# A helical minibinder against an Eco29kI family restriction endonuclease

The surface this binder covers, on a bacterial Eco29kI family restriction endonuclease, has two adjoining parts. One is a helical stretch rich in aromatic side chains and alanines, and the other is a set of strands bearing hydrophobic residues and an arginine. The binder has 75 residues and three helices.

Target sequence: MTRIVGPQASGIYALYYKGDLVYIGKASKGTTKSKRTLRARLAEHATKIGGRQNIKMEDMSCRYLTLASEWWVFAAEFALITHYRPTWNESGFGSKVPGKGRPGTHRVSRWNELYPPR

Starting binder: QNIFNEAFIYRILKRTLRRLKREYRRAKRRGDLKYAEEVRKFIKEMEKGKKGSKKDKKQFRELIKFMRELQKDLQ

Predicted structure:
Amino acid sequence: MTRIVGPQASGIYALYYKGDLVYIGKASKGTTKSKRTLRARLAEHATKIGGRQNIKMEDMSCRYLTLASEWWVFAAEFALITHYRPTWNESGFGSKVPGKGRPGTHRVSRWNELYPPR
Amino acid sequence: QNIFNEAFIYRILKRTLRRLKREYRRAKRRGDLKYAEEVRKFIKEMEKGKKGSKKDKKQFRELIKFMRELQKDLQ
């Protein structure tokens, strides 16, 4: 297992926290520019994690697999999430927090509650 | 369980294919038609990919190896 760093290629990845598989994600050409490569996507995660309390980057590790086919990237991510059901996939780590559209209210994802900004 | 061979990983992907079909139906019911169409497209390609090109077979073997590594990490 390695640090949260990846190549300039599309594919899938798995994040571990203290040895537990907590997140499955992907990077593919059919997404936003910051999510098109494993390098860019994993750097986003590293920056996010590095700015949080109650979590240490030294406890994080990852595995990744480069995949050129967009359909393989989608299918593999879906298969892995469905099979392993990593806790961070269901707690708001990798996506925007639901609840936008209510004036005057702020909803914080479960992940952000556990790991608030420094 | 030291049975993370090709057949075991293949069963996980086949089970996932069934779940993808459910996801397609759910997406259609909620009106998320773009997402539903992308899921249907991947279901079709996944069903074809079993007898795919040499490039597809290589990527499948690499995915099996990756899933074996993940499974070992969780033991």

At the start, binder helix 3 makes most of the contacts, running from target Trp72 past Leu65 and Arg63 to Tyr84. Helices 1 and 2 meet target Phe78 and Phe74, respectively. All structures here are predicted, and each shift in binding is a computational model's assessment rather than a measurement. Each round alters the working design, meaning the best binder so far.

## Round 1: Arg19Tyr + Leu70Arg

Arg19Tyr + Leu70Arg scores far below the starting design. Binder Arg19, on helix 1, only grazes target Thr82, whereas Leu70, on helix 3, nestles among target Tyr16, Leu80 and Tyr84. A charge in that hydrophobic patch is the likelier problem, but the changes come together and the model cannot place the variant reliably.

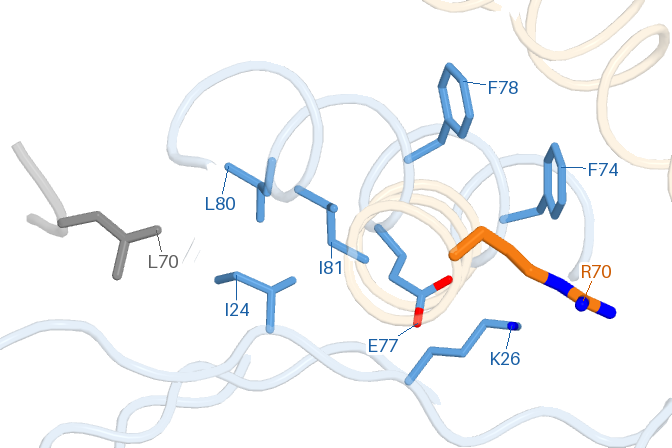
Leu70Arg laid onto the earlier pose, with the old side chain gray, the new one orange, and target residues including Phe78, Leu80 and Ile81 blue. Only one of the repeated predictions is pictured each time, with dashes for its possible hydrogen bonds; the text follows the consensus of the predictions, so the two can differ.

## Round 2: Gln71Phe

Gln71Phe is predicted to weaken binding. Near the end of helix 3, binder Gln71 hydrogen-bonds to target Tyr84, which a phenylalanine side chain cannot do. Losing that bond may explain the result, although the variant's pose is uncertain.

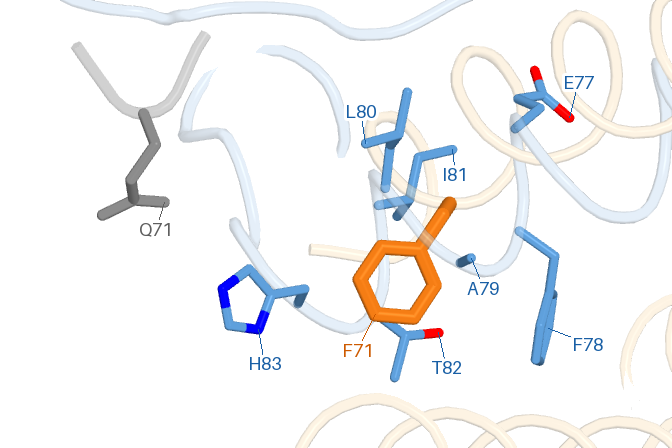
Gln71Phe overlaid on the earlier pose, with target residues Glu77 through His83.

## Round 3: Phe60Leu

With Phe60Leu, predicted affinity increases greatly, and the variant becomes the working design. Both side chains rest against target Trp72 from helix 3. New contacts appear elsewhere: binder Leu13, Leu20 and Gln59 reach target Ala75, Pro98 and Ser69, respectively. The smaller leucine may let the binder settle more closely while still giving the tryptophan a hydrophobic partner.

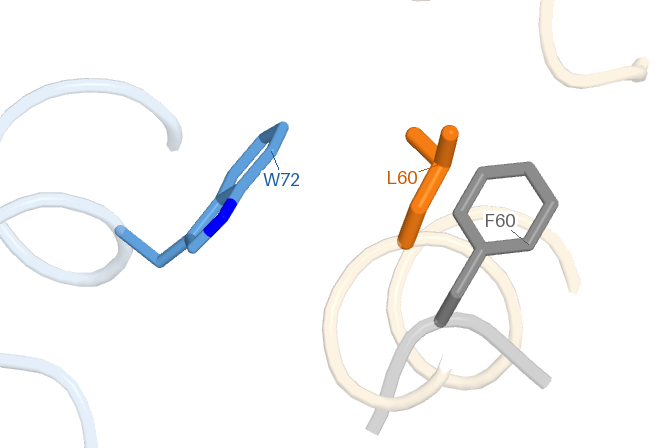
Phe60Leu beside target Trp72.

## Round 4: Leu20Tyr + Asp32Leu

Leu20Tyr + Asp32Leu leaves predicted affinity about the same and is not kept. On helix 1, Tyr20 retains leucine's contact with target Pro98 and adds a hydrogen bond to its backbone. Binder loop residue 32 goes from brushing target Pro103 to having no lasting partner. An extra hydrogen bond does not guarantee a gain.

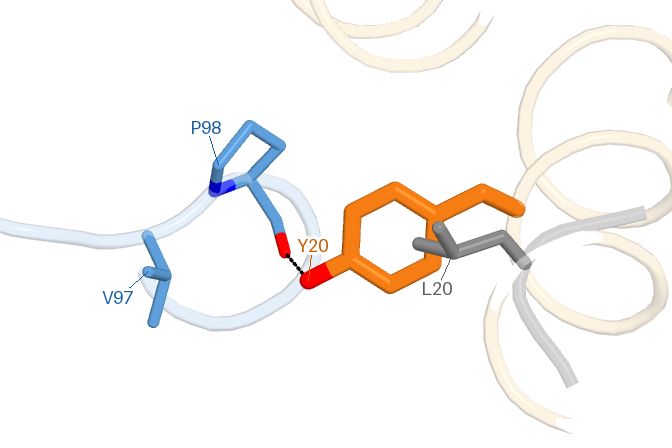
Leu20Tyr with target Val97 and Pro98.

## Round 5: Ile12Met + Lys50Ile

Ile12Met + Lys50Ile is predicted to improve binding, and both changes are carried forward. On helix 1, the longer Met12 keeps the contact with target Ala79 and extends to His83. On helix 2, Ile50 meets target Trp71, where lysine had no stable contact. Binder Ser53 also gains target Trp72, while some other contacts lapse. Added hydrophobic packing plausibly helps, but neither change can be credited alone.

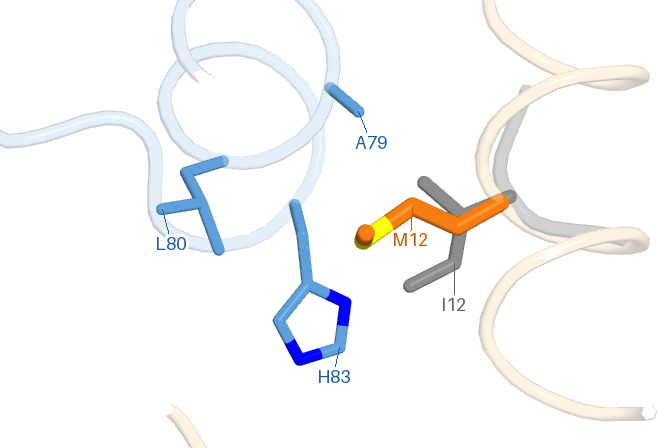
Ile12Met with target Ala79, Leu80 and His83.

## Round 6: Ile50Glu + Gln59Ser

Ile50Glu + Gln59Ser scores level with the working design, which stays in place. Glu50 hardly reaches target Trp71. On helix 3, Ser59 keeps target Trp72 but gives up glutamine's packing with Leu67 and Ser69 and its hydrogen bonds to the target backbone at Ala68 and Ser69. These contacts appear dispensable, or are offset as binder Ile9 and Tyr10 gain target Trp72.

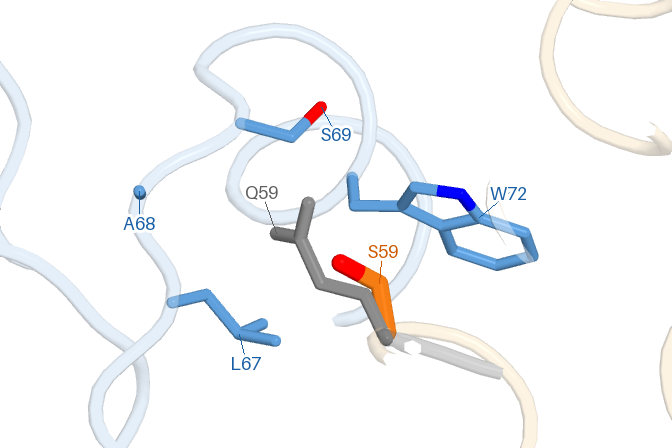
Gln59Ser with target Leu67, Ala68, Ser69 and Trp72.

## Round 7: Met46Leu

Predicted affinity holds steady with Met46Leu, so methionine stays. This helix 2 position switches from target Ala75 to Trp71, apparently an even trade of one hydrophobic contact for another.

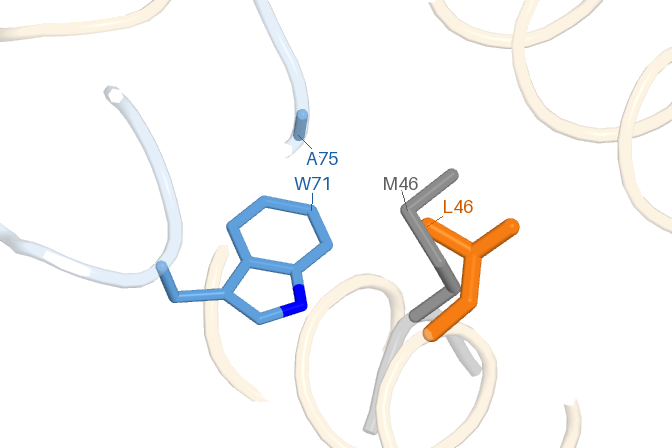
Met46Leu with target Trp71 and Ala75.

## Round 8: Glu62His + Glu69Asp

Glu62His + Glu69Asp makes little difference to predicted binding and is set aside. Both helix 3 positions keep their partners: His62 lies against target Leu65, and Asp69 preserves the salt bridge to target Arg63. A shorter acid seems sufficient to pair with that positive charge.

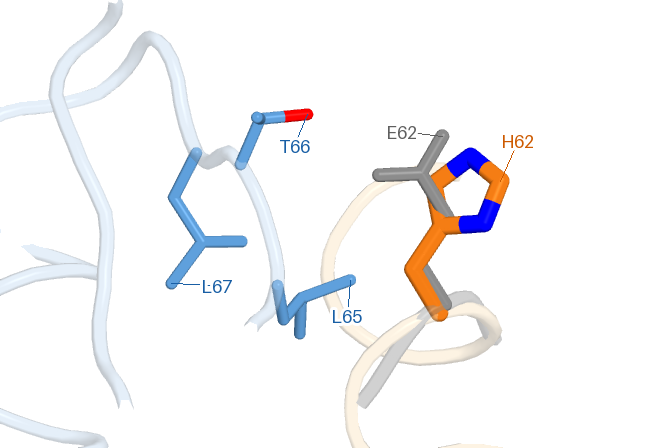
Glu62His with target Leu65, Thr66 and Leu67.

## Round 9: Leu60Phe

Leu60Phe is predicted to impair binding severely, so leucine remains. The restored phenylalanine still touches target Trp72, but contacts rearrange elsewhere, with binder Met12 moving from target His83 to Thr82 and binder Tyr35 losing a hydrogen bond to the backbone of target Gly99. Together with round 3, this suggests that shape at position 60 governs how the whole binder sits.

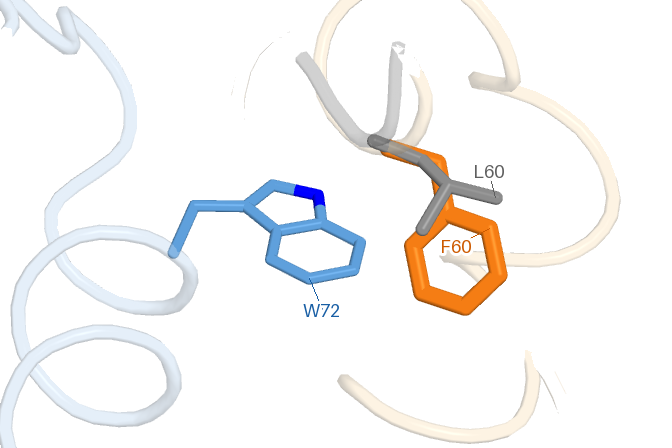
Leu60Phe beside target Trp72.

## Round 10: Leu60Tyr + Leu70Phe

By the model, Leu60Tyr + Leu70Phe is far less likely to bind, and it is dropped. In the working design, Leu60 meets target Trp72, and Leu70 fits against target Tyr16, Arg63 and Tyr84. No dependable pose emerges for the variant. Tyrosine at 60 may share phenylalanine's difficulty there, though crowding at 70 could also contribute.

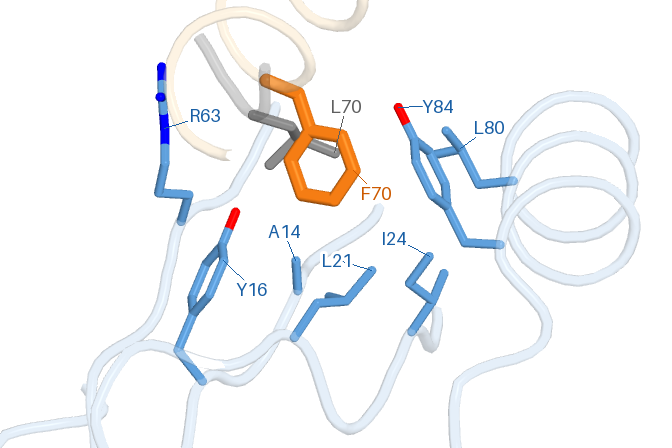
Leu70Phe with target residues including Tyr16, Arg63, Leu80 and Tyr84.

## Round 11: Leu70Ile

Leu70Ile scores about the same as the working design and is not adopted. Isoleucine holds on to target Tyr84 but loses Tyr16 and Arg63. A hydrophobic side chain of the same size appears adequate here, even with different branching.

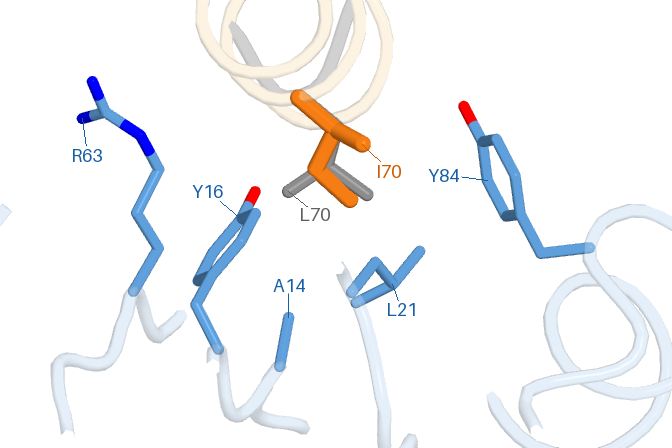
Leu70Ile with target Ala14, Tyr16, Leu21, Arg63 and Tyr84.

## Round 12: Ile9Asn + Leu74Ile

Predicted affinity decreases sharply with Ile9Asn + Leu74Ile, and neither change is kept. Beforehand, Ile9 on helix 1 just skims target Trp72, while Leu74 at the end of helix 3 lies on target Leu21 and Tyr84. The variant's placement is too uncertain to show whether polarity at 9, altered branching at 74, or both are responsible.

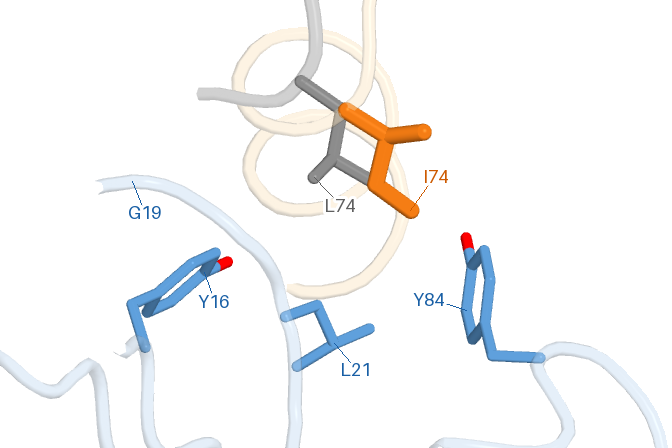
Leu74Ile with target Tyr16, Gly19, Leu21 and Tyr84.

## Round 13: Leu74Asp

Leu74Asp scores below the working design and is discarded. Aspartate loses leucine's packing with target Leu21 and Tyr84 and finds no regular partner. A short, charged side chain is probably a poor cover for these largely nonpolar residues.

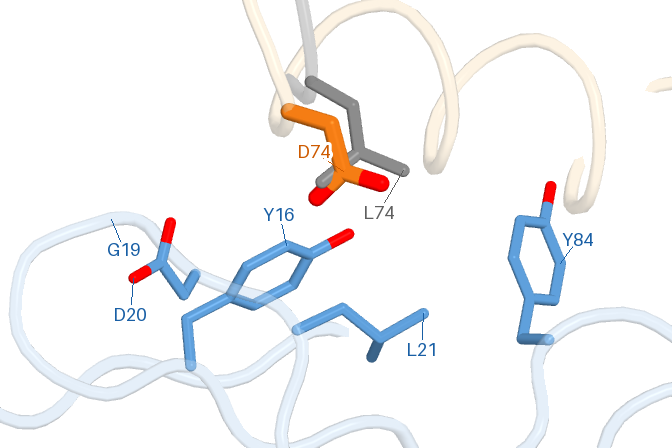
Leu74Asp with target residues including Asp20, Leu21 and Tyr84.

## Round 14: Arg19Ser

Arg19Ser has no appreciable effect on predicted binding, and the working design stands. Arginine rests on target Thr82 at this stage, and serine lets that contact go, which suggests it contributes little. This also points toward Leu70Arg as the trouble in round 1, although tyrosine at 19 is not tested alone.

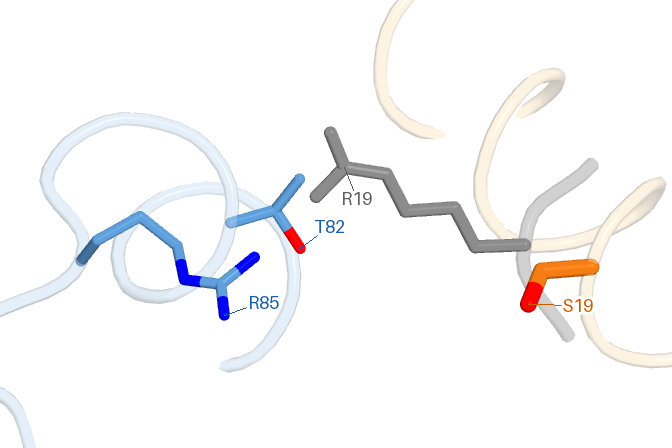
Arg19Ser with target Thr82 and Arg85.

## Round 15: Phe66Asn

Phe66Asn is predicted to weaken binding greatly and is rejected. From helix 3, the Phe66 ring sits among target Ile12, Arg63, Tyr64, Leu65 and Leu80, linking the strands to the helical surface. Asparagine retains only Leu65, and the binder shifts position. The ring likely serves as an anchor that a small polar group cannot replace.

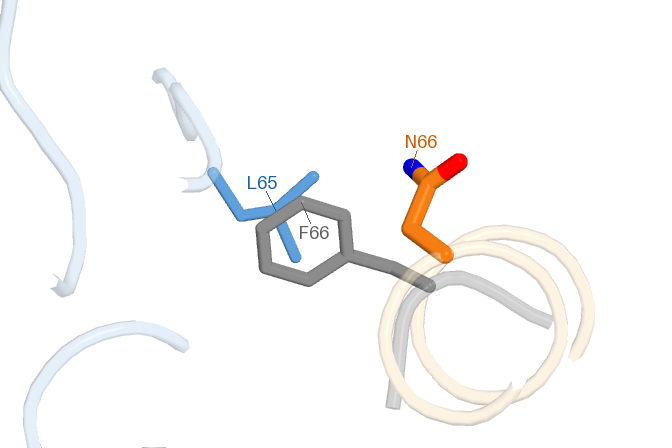
Phe66Asn beside target Leu65, with the old binder laid onto the new pose.

## Round 16: Thr16Leu

Thr16Leu is predicted to strengthen binding and joins the working design. Threonine at this helix 1 position contacts only target Phe78, while leucine spans Phe74, Ala75 and Phe78. The larger nonpolar side chain probably fills the space that the small alanine leaves between the rings. Neighboring contacts adjust too, with binder Phe4 gaining target His83 as binder Met12 moves to target Thr82.

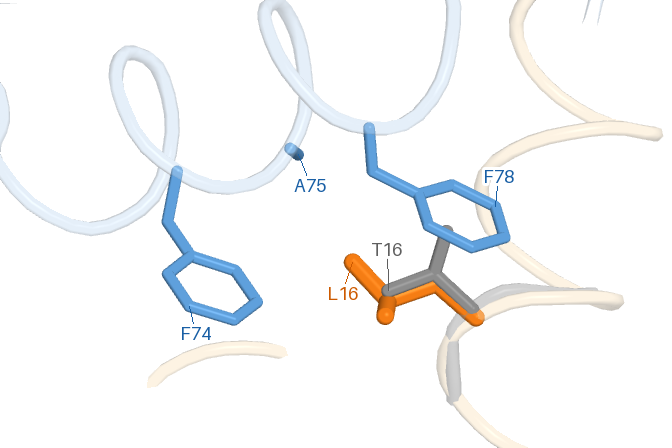
Thr16Leu with target Phe74, Ala75 and Phe78, the old binder overlaid on the new pose.

## Round 17: Arg15Thr + Arg19Leu

Arg15Thr + Arg19Leu is about as likely to bind as the working design, by the model, so both arginines stay. These helix 1 positions touch target Phe78 before and after, suggesting that the contact does not require positive charge.

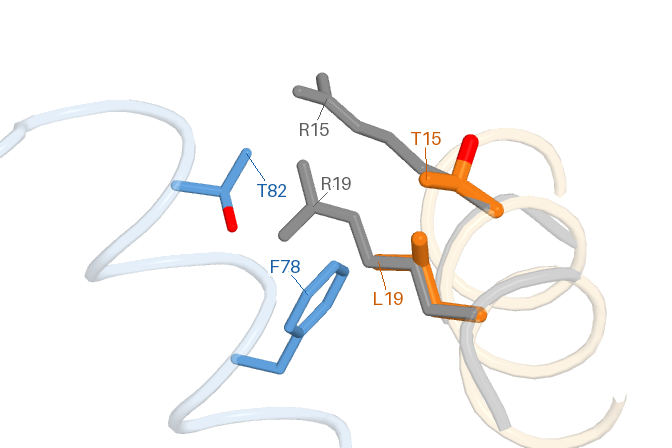
Arg15Thr + Arg19Leu with target Phe78 and Thr82.

## Round 18: Phe42Ile

With Phe42Ile, predicted affinity decreases, and phenylalanine is retained. On helix 2, Phe42 reaches both target Trp71 and Phe74, but isoleucine reaches only Phe74. Binder Leu13 also loses target Trp71 and Trp72. The broad ring may be what holds the binder snugly against this aromatic cluster.

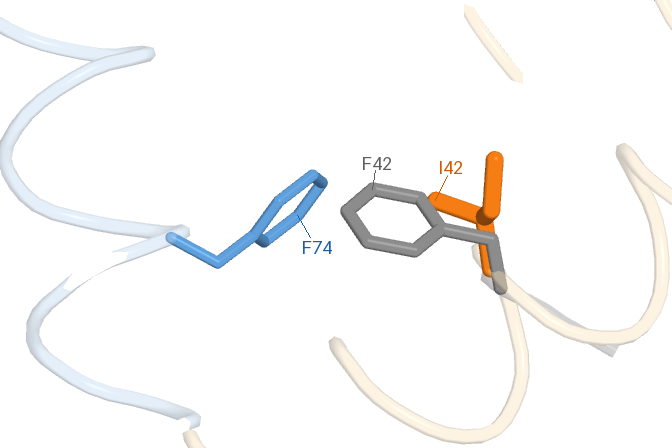
Phe42Ile beside target Phe74, with the old binder laid onto the new pose.

## Round 19: Phe66Val

Phe66Val scores far below the working design and is not taken up. Like asparagine, valine keeps only target Leu65 among the ring's partners, and binder Leu63, Glu69 and Leu70 lose contacts as well. Because valine is nonpolar, the comparison suggests that this pocket needs size and reach as well as hydrophobicity.

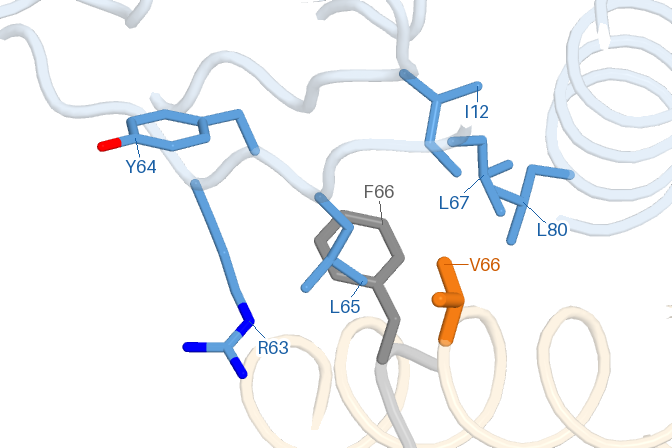
Phe66Val with target Ile12, Arg63, Tyr64, Leu65, Leu67 and Leu80.

## The final design and what the target wants

The best design overall carries Ile12Met + Thr16Leu + Lys50Ile + Phe60Leu. It scores far above the start, and its interface is predicted with confidence.

Final binder: QNIFNEAFIYRMLKRLLRRLKREYRRAKRRGDLKYAEEVRKFIKEMEKGIKGSKKDKKQLRELIKFMRELQKDLQ

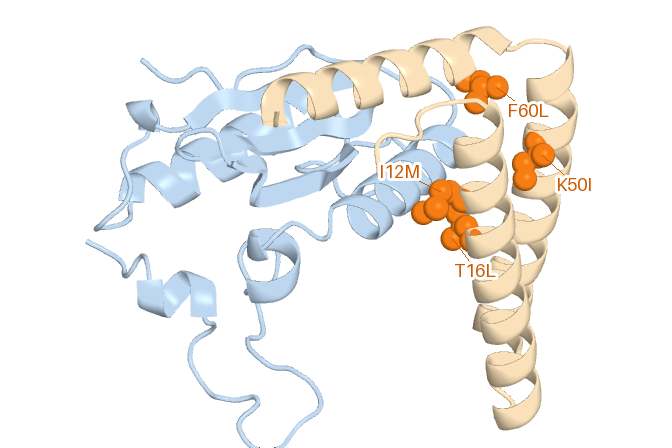
The final complex, with the target pale blue, the binder pale orange, and side chains that differ from the start as orange spheres.

The predictions favor a hydrophobic face on binder helix 3, with a large ring at 66 and leucine at 60 against target Trp72. Near target Tyr84, they favor leucine or isoleucine at 70, leucine at 74 and a hydrogen-bonding glutamine at 71. Acids at binder positions 69 and 73 pair with target Arg63, though no round tests removing their charge.

Across the target's helical surface, the model prefers leucine at binder position 16 and phenylalanine at 42. Binder Met12 and Ile50 help as a pair, while positions 15, 19, 20, 32, 46, 50, 59 and 62 each accept an alternative with little predicted effect, mostly in paired changes.

The predictions argue against shrinking position 66, placing an aromatic ring at 60 or 71, and putting an acid at 74 or, less certainly, an arginine at 70. They reward nonpolar side chains sized to each site, larger at 16 and smaller at 60 than those in the starting binder.